# Side-chain replacements in a nanobody against a Colwellia ribosomal subunit interface protein

The target is a ribosomal subunit interface protein from Colwellia, possibly a single domain of it. Its site is a helical face, where hydrophobic side chains lie among polar and charged ones, together with the nearby C-terminal stretch.

Target sequence: MMVTTTFRHKTQDYQLKSYVNKIVENLTFYTDLINCIQVTFETDSCRKGNAKYGCHISIHLLGKKNIDIKVISNYARDAFDLAFNQLSNRLKNSVRHKKIADHS

Starting nanobody: QVQLVESGGGLVQAGGTLKLSCAASGSSIIRYEMAWYRQAPGKQRELVASILFDIMTKYADSVKGRFTISKDNAENTLYLRMNSLKPEDTAVYYCKATDLSYPPDVDYWGQGTQVTVSS

This is the structural model for those sequences.
């Protein structure tokens, strides 16, 4: 499984990148069908209101339709957490998983 | 920042079923690793089960196949369904939330709920 985390602005957040990598690594215990995951962070200071951060998670599944989830929030970590929660729900509902081995 | 309140404990006969709840307030449980721990009299507190983002679950060997951890993010509540209960499951059960965002990890604990399994 290949994981990339990209910040579209010039500002890198290495703490957030480390958090993302820690969380995404856990998917390998859930399924072997994931080819790659791309996590992209955007900042938009020109946006109306308080939402300033976008997180786009793109997951490429072997033999299945790709999943793309984008969430906007006031904080980049919250955008990621919400996006990853949606991804987890879609994976739970659409792939056969290794749950029996993790549950035993 | 998060407050946790356990409920659903009680007295049950061996072989019975019980469902524990942990209601969270002050913050969404989406961002936490949620867990159940238990402590029997005279013993150390031990991990029973943990869940991260609905799909990444762990169980103690002693409860595998009998207990199921789950959560409802909309209700901000963690659950433990306990089937085939044994007297050795008698303990105070604690809900824990761990913020993994920034080391060191920050733990939040509930006050616990008593589970007693009679023979």
């Amino acid at each position: 499984m290949m994981v990339t985390t990209t910040f579209r602005h010039k500002t890198q957040d290495y703490q957030l990148k480390s958090y993302v990598n820690k969380i995404v690594e856990n998917l390998t215990f859930y399924t072997d069908l994931i080819n790659c995951i791309q996590v992209t962070f955007e900042t938009d200071s020109c946006r109306k209101g308080n939402a300033k951060y976008g997180c786009h998670i793109s997951i490429h599944l072997l033999g299945k339709k790709n999943i793309d989830i984008k969430v906007i929030s006031n904080y980049a970590r919250d955008a990621f957490d919400l996006a990853f929660n949606q991804l987890s729900n879609r994976l739970k509902n659409s792939v056969r998983h290794k749950k029996i081995a993790d549950h035993s | 920042q998060v407050q946790l309140v356990e409920s659903g404990g009680g007295l049950v006969q061996a072989g019975g079923t019980l469902k524990l709840s942990c209601a969270a307030s002050g913050s969404s449980i989406i961002r936490y690793e949620m867990a159940w721990y238990r402590q029997a009299p005279g013993k150390q507190r031990e991990l029973v089960a943990s869940i991260l983002f609905d799909i990444m679950t762990k169980y103690a060997d002693s409860v595998k196949g009998r207990f199921t951890i789950s959560k409802d993010n909309a209700e901000n509540t963690l659950y433990l369904r306990m089937n085939s209960l044994k007297p050795e499951d008698t303990a105070v059960y604690y809900c824990k939330a761990t913020d993994l965002s920034y080391p060191p990890d920050v733990d939040y604990w509930g006050q616990g709920t008593q589970v007693t399994v009679s023979s």

Numbering is sequential along each chain and follows no antibody scheme. All structures here are computed models, and all binding outcomes are predictions drawn from them.

Initially, the binder's CDR1 meets target Arg77, Asp78 and Asp81, its CDR2 lies across the helices, and its CDR3 reaches Gln15 and Arg77. Each variant is made from the running best and compared with it.

## 1. Tyr59 in CDR2

With p.Tyr59Phe, predicted affinity is essentially unchanged, and the starting design stays. Binder Tyr59 only grazes target Asp102 and phenylalanine finds no steady partner, so the hydroxyl seems to contribute little here.

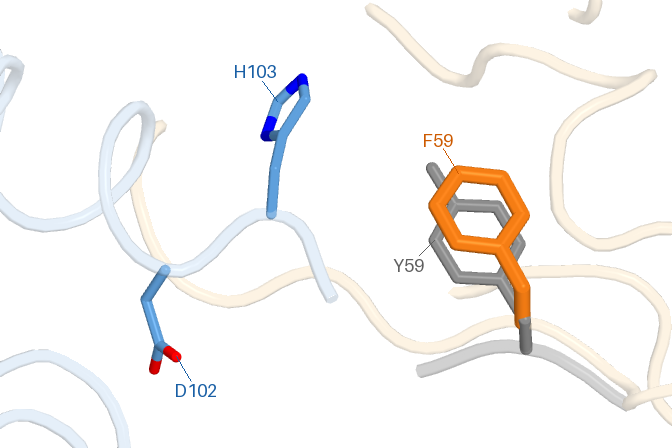
p.Tyr59Phe near target Asp102 and His103, with the old side chain gray, the new one orange and target residues blue. The close-ups each come from a single predicted structure, whose polar contacts are dashed; the description keeps to bonds found in a majority of the models.

## 2. Phe53 in CDR2

The p.Phe53Tyr variant scores below the running best. Binder Phe53 packs against target Ile23, Asp81, Phe84 and Asn85, whereas the tyrosine variant cannot be placed reliably. An added hydroxyl may be hard to accommodate in this partly hydrophobic pocket.

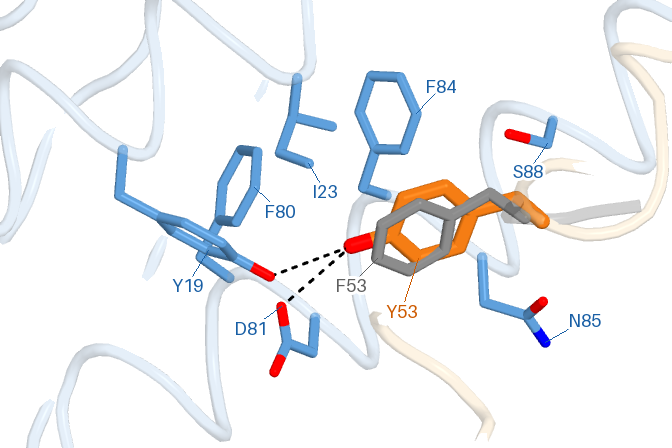
p.Phe53Tyr among target Ile23, Asp81, Phe84 and Asn85.

## 3. Ile30, Ser101 and Tyr102

Combining p.Ile30Glu, p.Ser101Thr and p.Tyr102Phe weakens predicted binding. The original residues respectively pack against target Asp81, hydrogen-bond to Arg77 and rest on Gln15. Glutamate could repel Asp81, but the variant's pose is uncertain and the three effects cannot be separated.

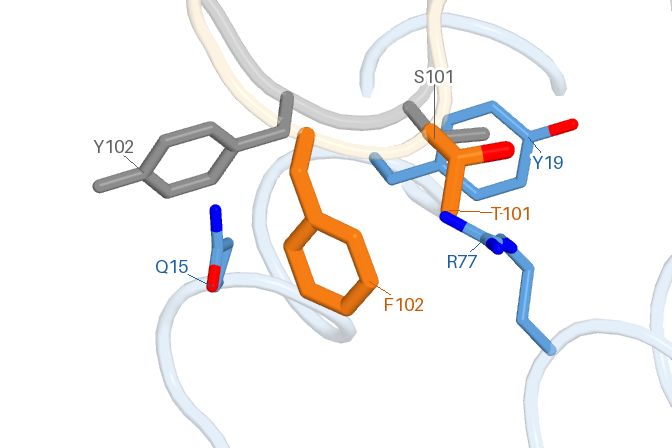
p.Ser101Thr and p.Tyr102Phe laid onto the earlier pose, with target Gln15, Tyr19 and Arg77.

## 4. Tyr102 in CDR3

For p.Tyr102Gly, predicted affinity is much higher, and this variant becomes the running best. The ring's packing against target Gln15 disappears, and glycine only brushes Lys22. Elsewhere, binder Leu52 now packs against target Ile23, and binder Leu100 against Tyr19. A smaller, more flexible residue plausibly lets the loops settle closer to the helix.

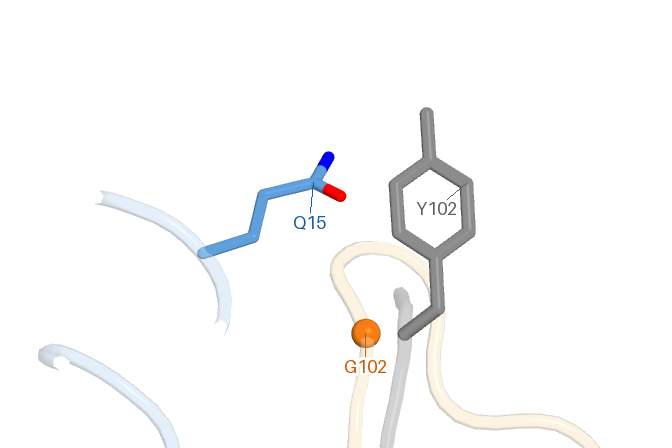
p.Tyr102Gly beside target Gln15.

## 5. Arg31, Ile55 and Ser101

Together, p.Arg31Asn, p.Ile55Thr and p.Ser101Pro score far below the running best. Binder Arg31 had contacted target Arg77 and formed a salt bridge with Asp78, Ile55 had packed against Tyr30, Ser88 and Lys92, and Ser101 had grazed Tyr19 and Arg77. No dependable pose emerges; lost charge pairing, reduced hydrophobic surface and a stiffened loop are all possible causes.

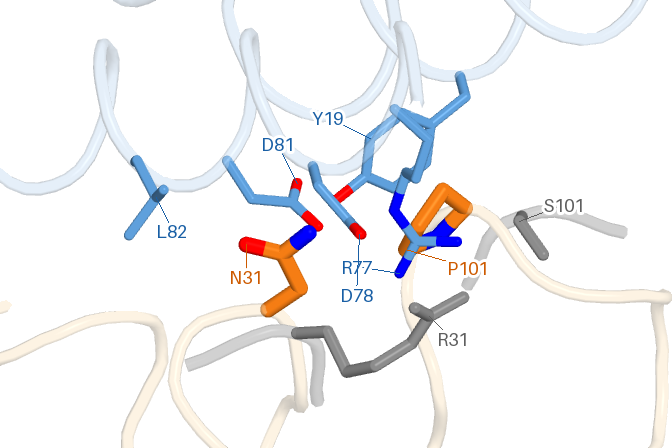
p.Arg31Asn and p.Ser101Pro laid onto the earlier pose, with target Tyr19, Arg77, Asp78 and Asp81.

## 6. Phe53 in CDR2

Predicted binding is much weaker with p.Phe53Ser, and the complex is no longer modelled with confidence. Serine is probably too small and polar to replace a ring that spans target Ile23, Asp81, Phe84 and Asn85.

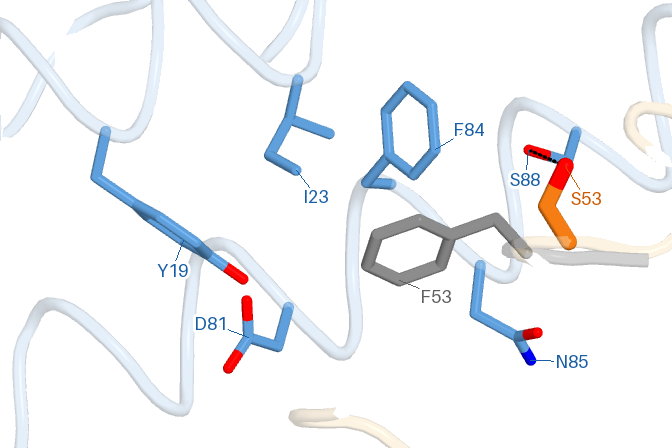
p.Phe53Ser among target Ile23, Asp81, Phe84 and Asn85.

## 7. Phe53 in CDR2

The replacement p.Phe53Thr lowers predicted affinity. Threonine retains contact with target Phe84 and hydrogen-bonds to Ser88, while binder Ile30 picks up target Leu82. These gains apparently cannot repay the lost packing against Ile23, Asp81 and Asn85.

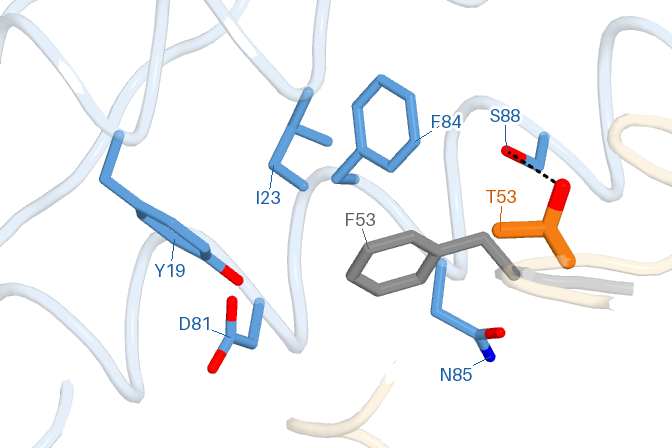
p.Phe53Thr with target Ile23, Phe84, Asn85 and Ser88.

## 8. Leu52, Asp54 and Thr57

The variant carrying p.Leu52Phe, p.Asp54Glu and p.Thr57Val scores below the running best. Binder Phe52 still meets target Ile23, the longer Glu54 forms a salt bridge with Lys92, and Val57 grazes Tyr30. However, binder Arg31 loses its backbone hydrogen bond to target Arg77, and Leu100 leaves Tyr19. A new salt bridge does not guarantee a net gain.

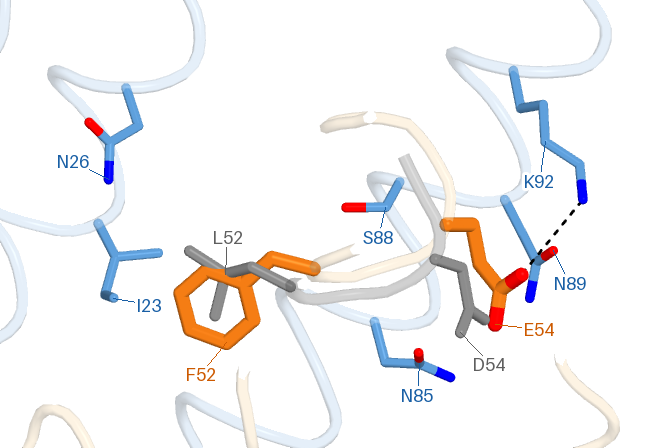
p.Asp54Glu and p.Leu52Phe with target Ile23, Ser88, Asn89 and Lys92.

## 9. Asp99 in CDR3

With p.Asp99His, predicted affinity is much lower. Binder Asp99 forms a salt bridge with target Arg77, which a largely neutral histidine cannot reproduce. The variant has no reliable pose, suggesting that this charge pair helps anchor CDR3.

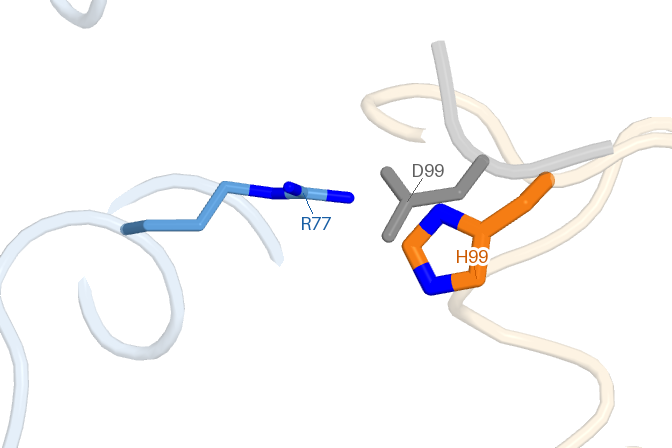
p.Asp99His beside target Arg77.

## 10. Leu52 in CDR2

The replacement p.Leu52Ile makes predicted binding much weaker. The side chain's contact shifts from target Ile23 to Asn26, and target Arg77 loses both its salt bridge with binder Asp99 and its backbone hydrogen bond with Arg31. Branching nearer the backbone may displace the binder despite the unchanged volume.

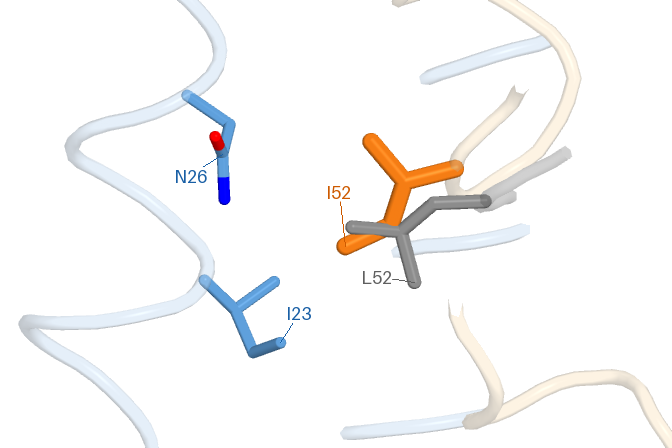
p.Leu52Ile with target Ile23 and Asn26.

## 11. Lys58 in CDR2

The p.Lys58His variant scores below the running best. Histidine packs against target His103, which lysine only grazed, so the contacts do not explain the decline.

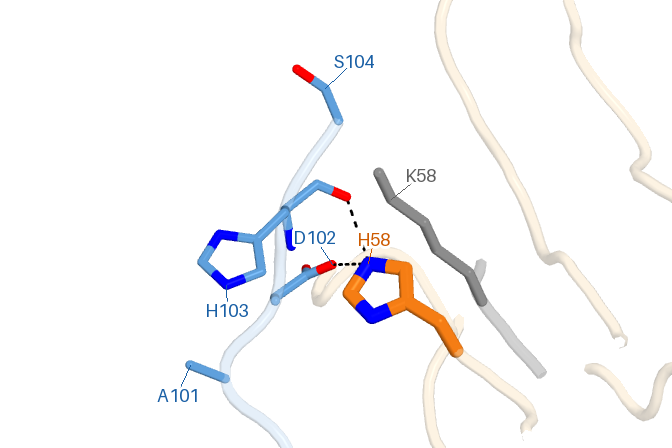
p.Lys58His near target Ala101, Asp102 and His103.

## 12. Thr57 in CDR2

Predicted affinity is higher with p.Thr57Ile, which is carried forward. Threonine had no steady partner, and isoleucine only lightly touches target Tyr30 and Lys98. The benefit may be indirect: binder Met56 gains packing against target Leu27 and Tyr30, while binder Ile55 gives up Tyr30.

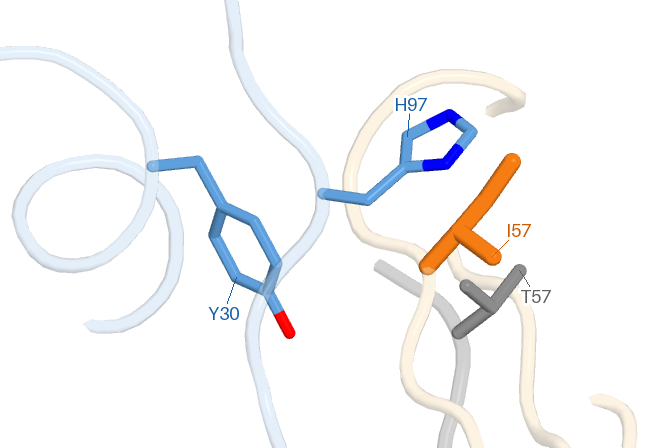
p.Thr57Ile near target Tyr30 and His97.

## 13. Ile57 in CDR2

Introducing p.Ile57Glu weakens predicted binding. Glutamate brushes target Ala101 and His103 instead of Tyr30 and Lys98, and binder Met56 loses Leu27. Despite new contacts from binder Ile30 and Asp54, a charge here seems to disturb the neighboring hydrophobic packing.

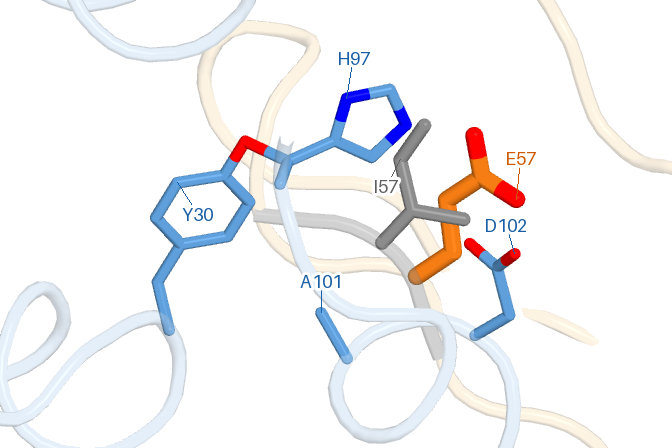
p.Ile57Glu with target Tyr30, His97, Ala101 and Asp102.

## 14. Leu52 in CDR2

On its own, p.Leu52Phe scores far below the running best. The ring keeps target Ile23 but loses Asn26. Packing is also lost between binder Ile30 and target Asp81, Arg31 and Arg77, and Met56 and Leu27. As with isoleucine, the wrong shape appears to shift the wider interface.

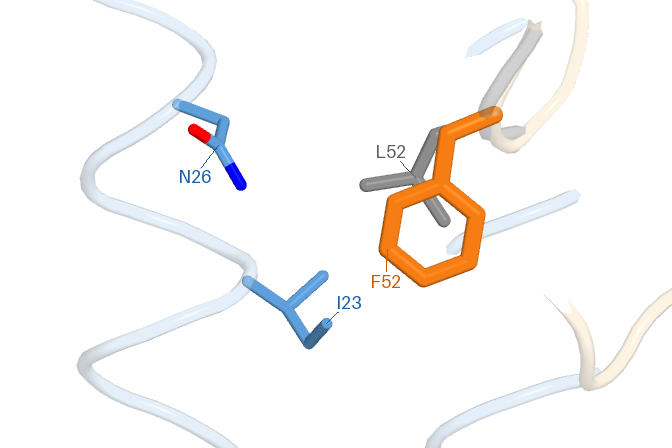
p.Leu52Phe with target Ile23 and Asn26.

## 15. Leu100 in CDR3

For p.Leu100Val, predicted affinity is much lower. The backbone hydrogen bond to target Lys22 survives, but side-chain packing against Tyr19 and Lys22 does not. Valine is probably too short, and new contacts from binder Ser101 to Tyr19 and Arg77 do not compensate.

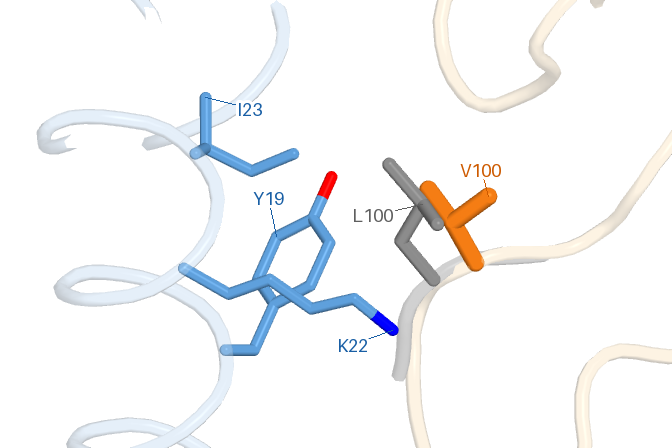
p.Leu100Val with target Tyr19, Lys22 and Ile23.

## 16. Ile55, Asp99 and Gly102

Combining p.Ile55Lys, p.Asp99Asn and p.Gly102Phe gives much weaker predicted binding, with no trustworthy pose. Lysine replaces a side chain packed against target Leu27, Ser88, Lys92 and Val95, asparagine removes the charge paired with Arg77, and phenylalanine restores bulk to CDR3. Any of these could be responsible.

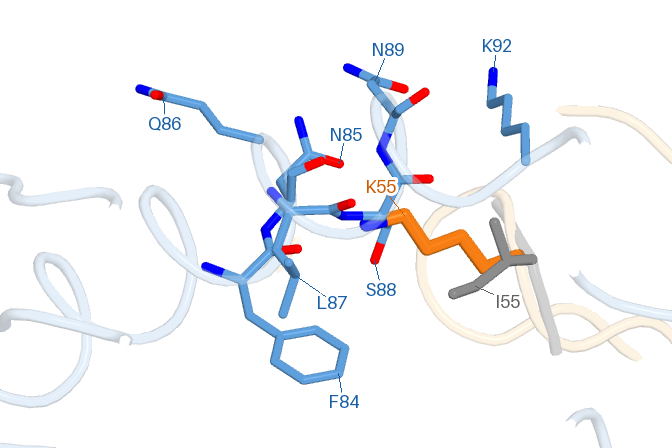
p.Ile55Lys laid onto the earlier pose, with target Phe84, Ser88 and Lys92.

## 17. Arg31, Lys58 and Tyr59

The variant with p.Arg31Ser, p.Lys58Thr and p.Tyr59Phe scores above the running best and replaces it. Binder Ser31 hydrogen-bonds to target Asp81, giving up the Asp78 salt bridge but also the like-charge approach to Arg77. Thr58 hydrogen-bonds to target Tyr30 and adds Lys98 to its packing against Ile100.

Binder Phe59 packs against target His97 and pairs its backbone with Lys98 and Ile100, as neighboring strands do, and binder Asp61 extends this pairing. Meanwhile, Leu52 leaves target Ile23 and Asn26. No single replacement can be credited; p.Tyr59Phe alone made no difference in the starting design.

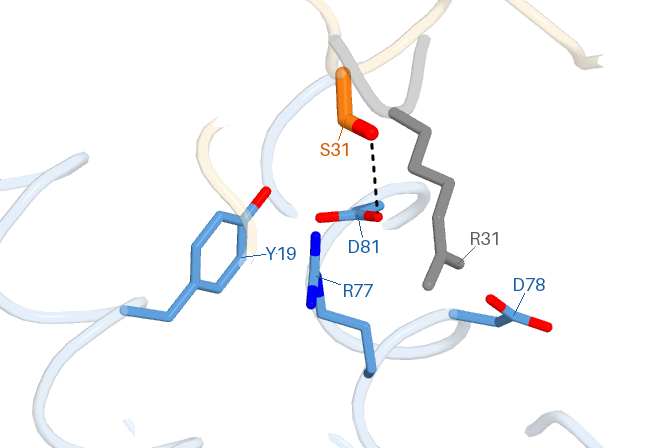
p.Arg31Ser with target Arg77, Asp78 and Asp81.

## The resulting design

The overall best carries p.Arg31Ser, p.Thr57Ile, p.Lys58Thr, p.Tyr59Phe and p.Tyr102Gly. Its interface is modelled with confidence, and its predicted affinity is much higher than that of the starting design.

Final nanobody: QVQLVESGGGLVQAGGTLKLSCAASGSSIISYEMAWYRQAPGKQRELVASILFDIMITFADSVKGRFTISKDNAENTLYLRMNSLKPEDTAVYYCKATDLSGPPDVDYWGQGTQVTVSS

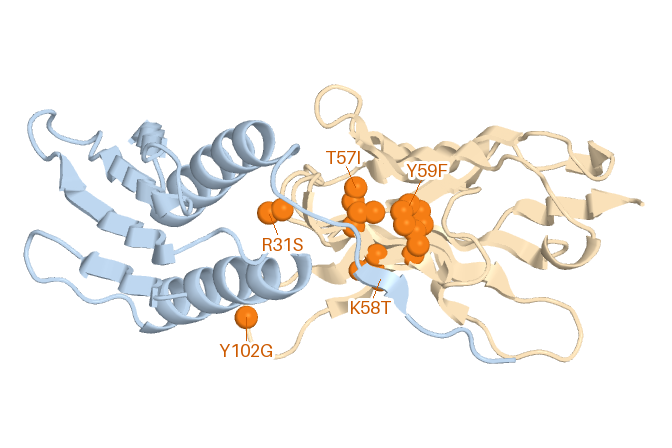
The final complex, with the target pale blue, the binder pale orange and side chains that differ from the start as orange spheres.

## What this target wants

The predictions favor a hydrophobic CDR2 on the helices: binder Phe53 against target Ile23 and Phe84, Ile55 against Leu27, Leu91 and Val95, and Met56 against Leu27, Tyr30 and Phe84. Beside this core, binder Ile57, Thr58, Phe59 and Asp61 follow target residues 97 to 100, largely through backbone hydrogen bonds. Ser31 offers a small polar partner for target Asp81, although it is tested only in combination.

In CDR3, the models favor leucine at 100 against target Lys22 and glycine at 102. They also favor keeping Asp99 and Leu52, though neither is a prominent contact in the final complex. Replacements to avoid are polar residues at 53, isoleucine or phenylalanine at 52, glutamate at 57, histidine at 58 or 99, and valine at 100.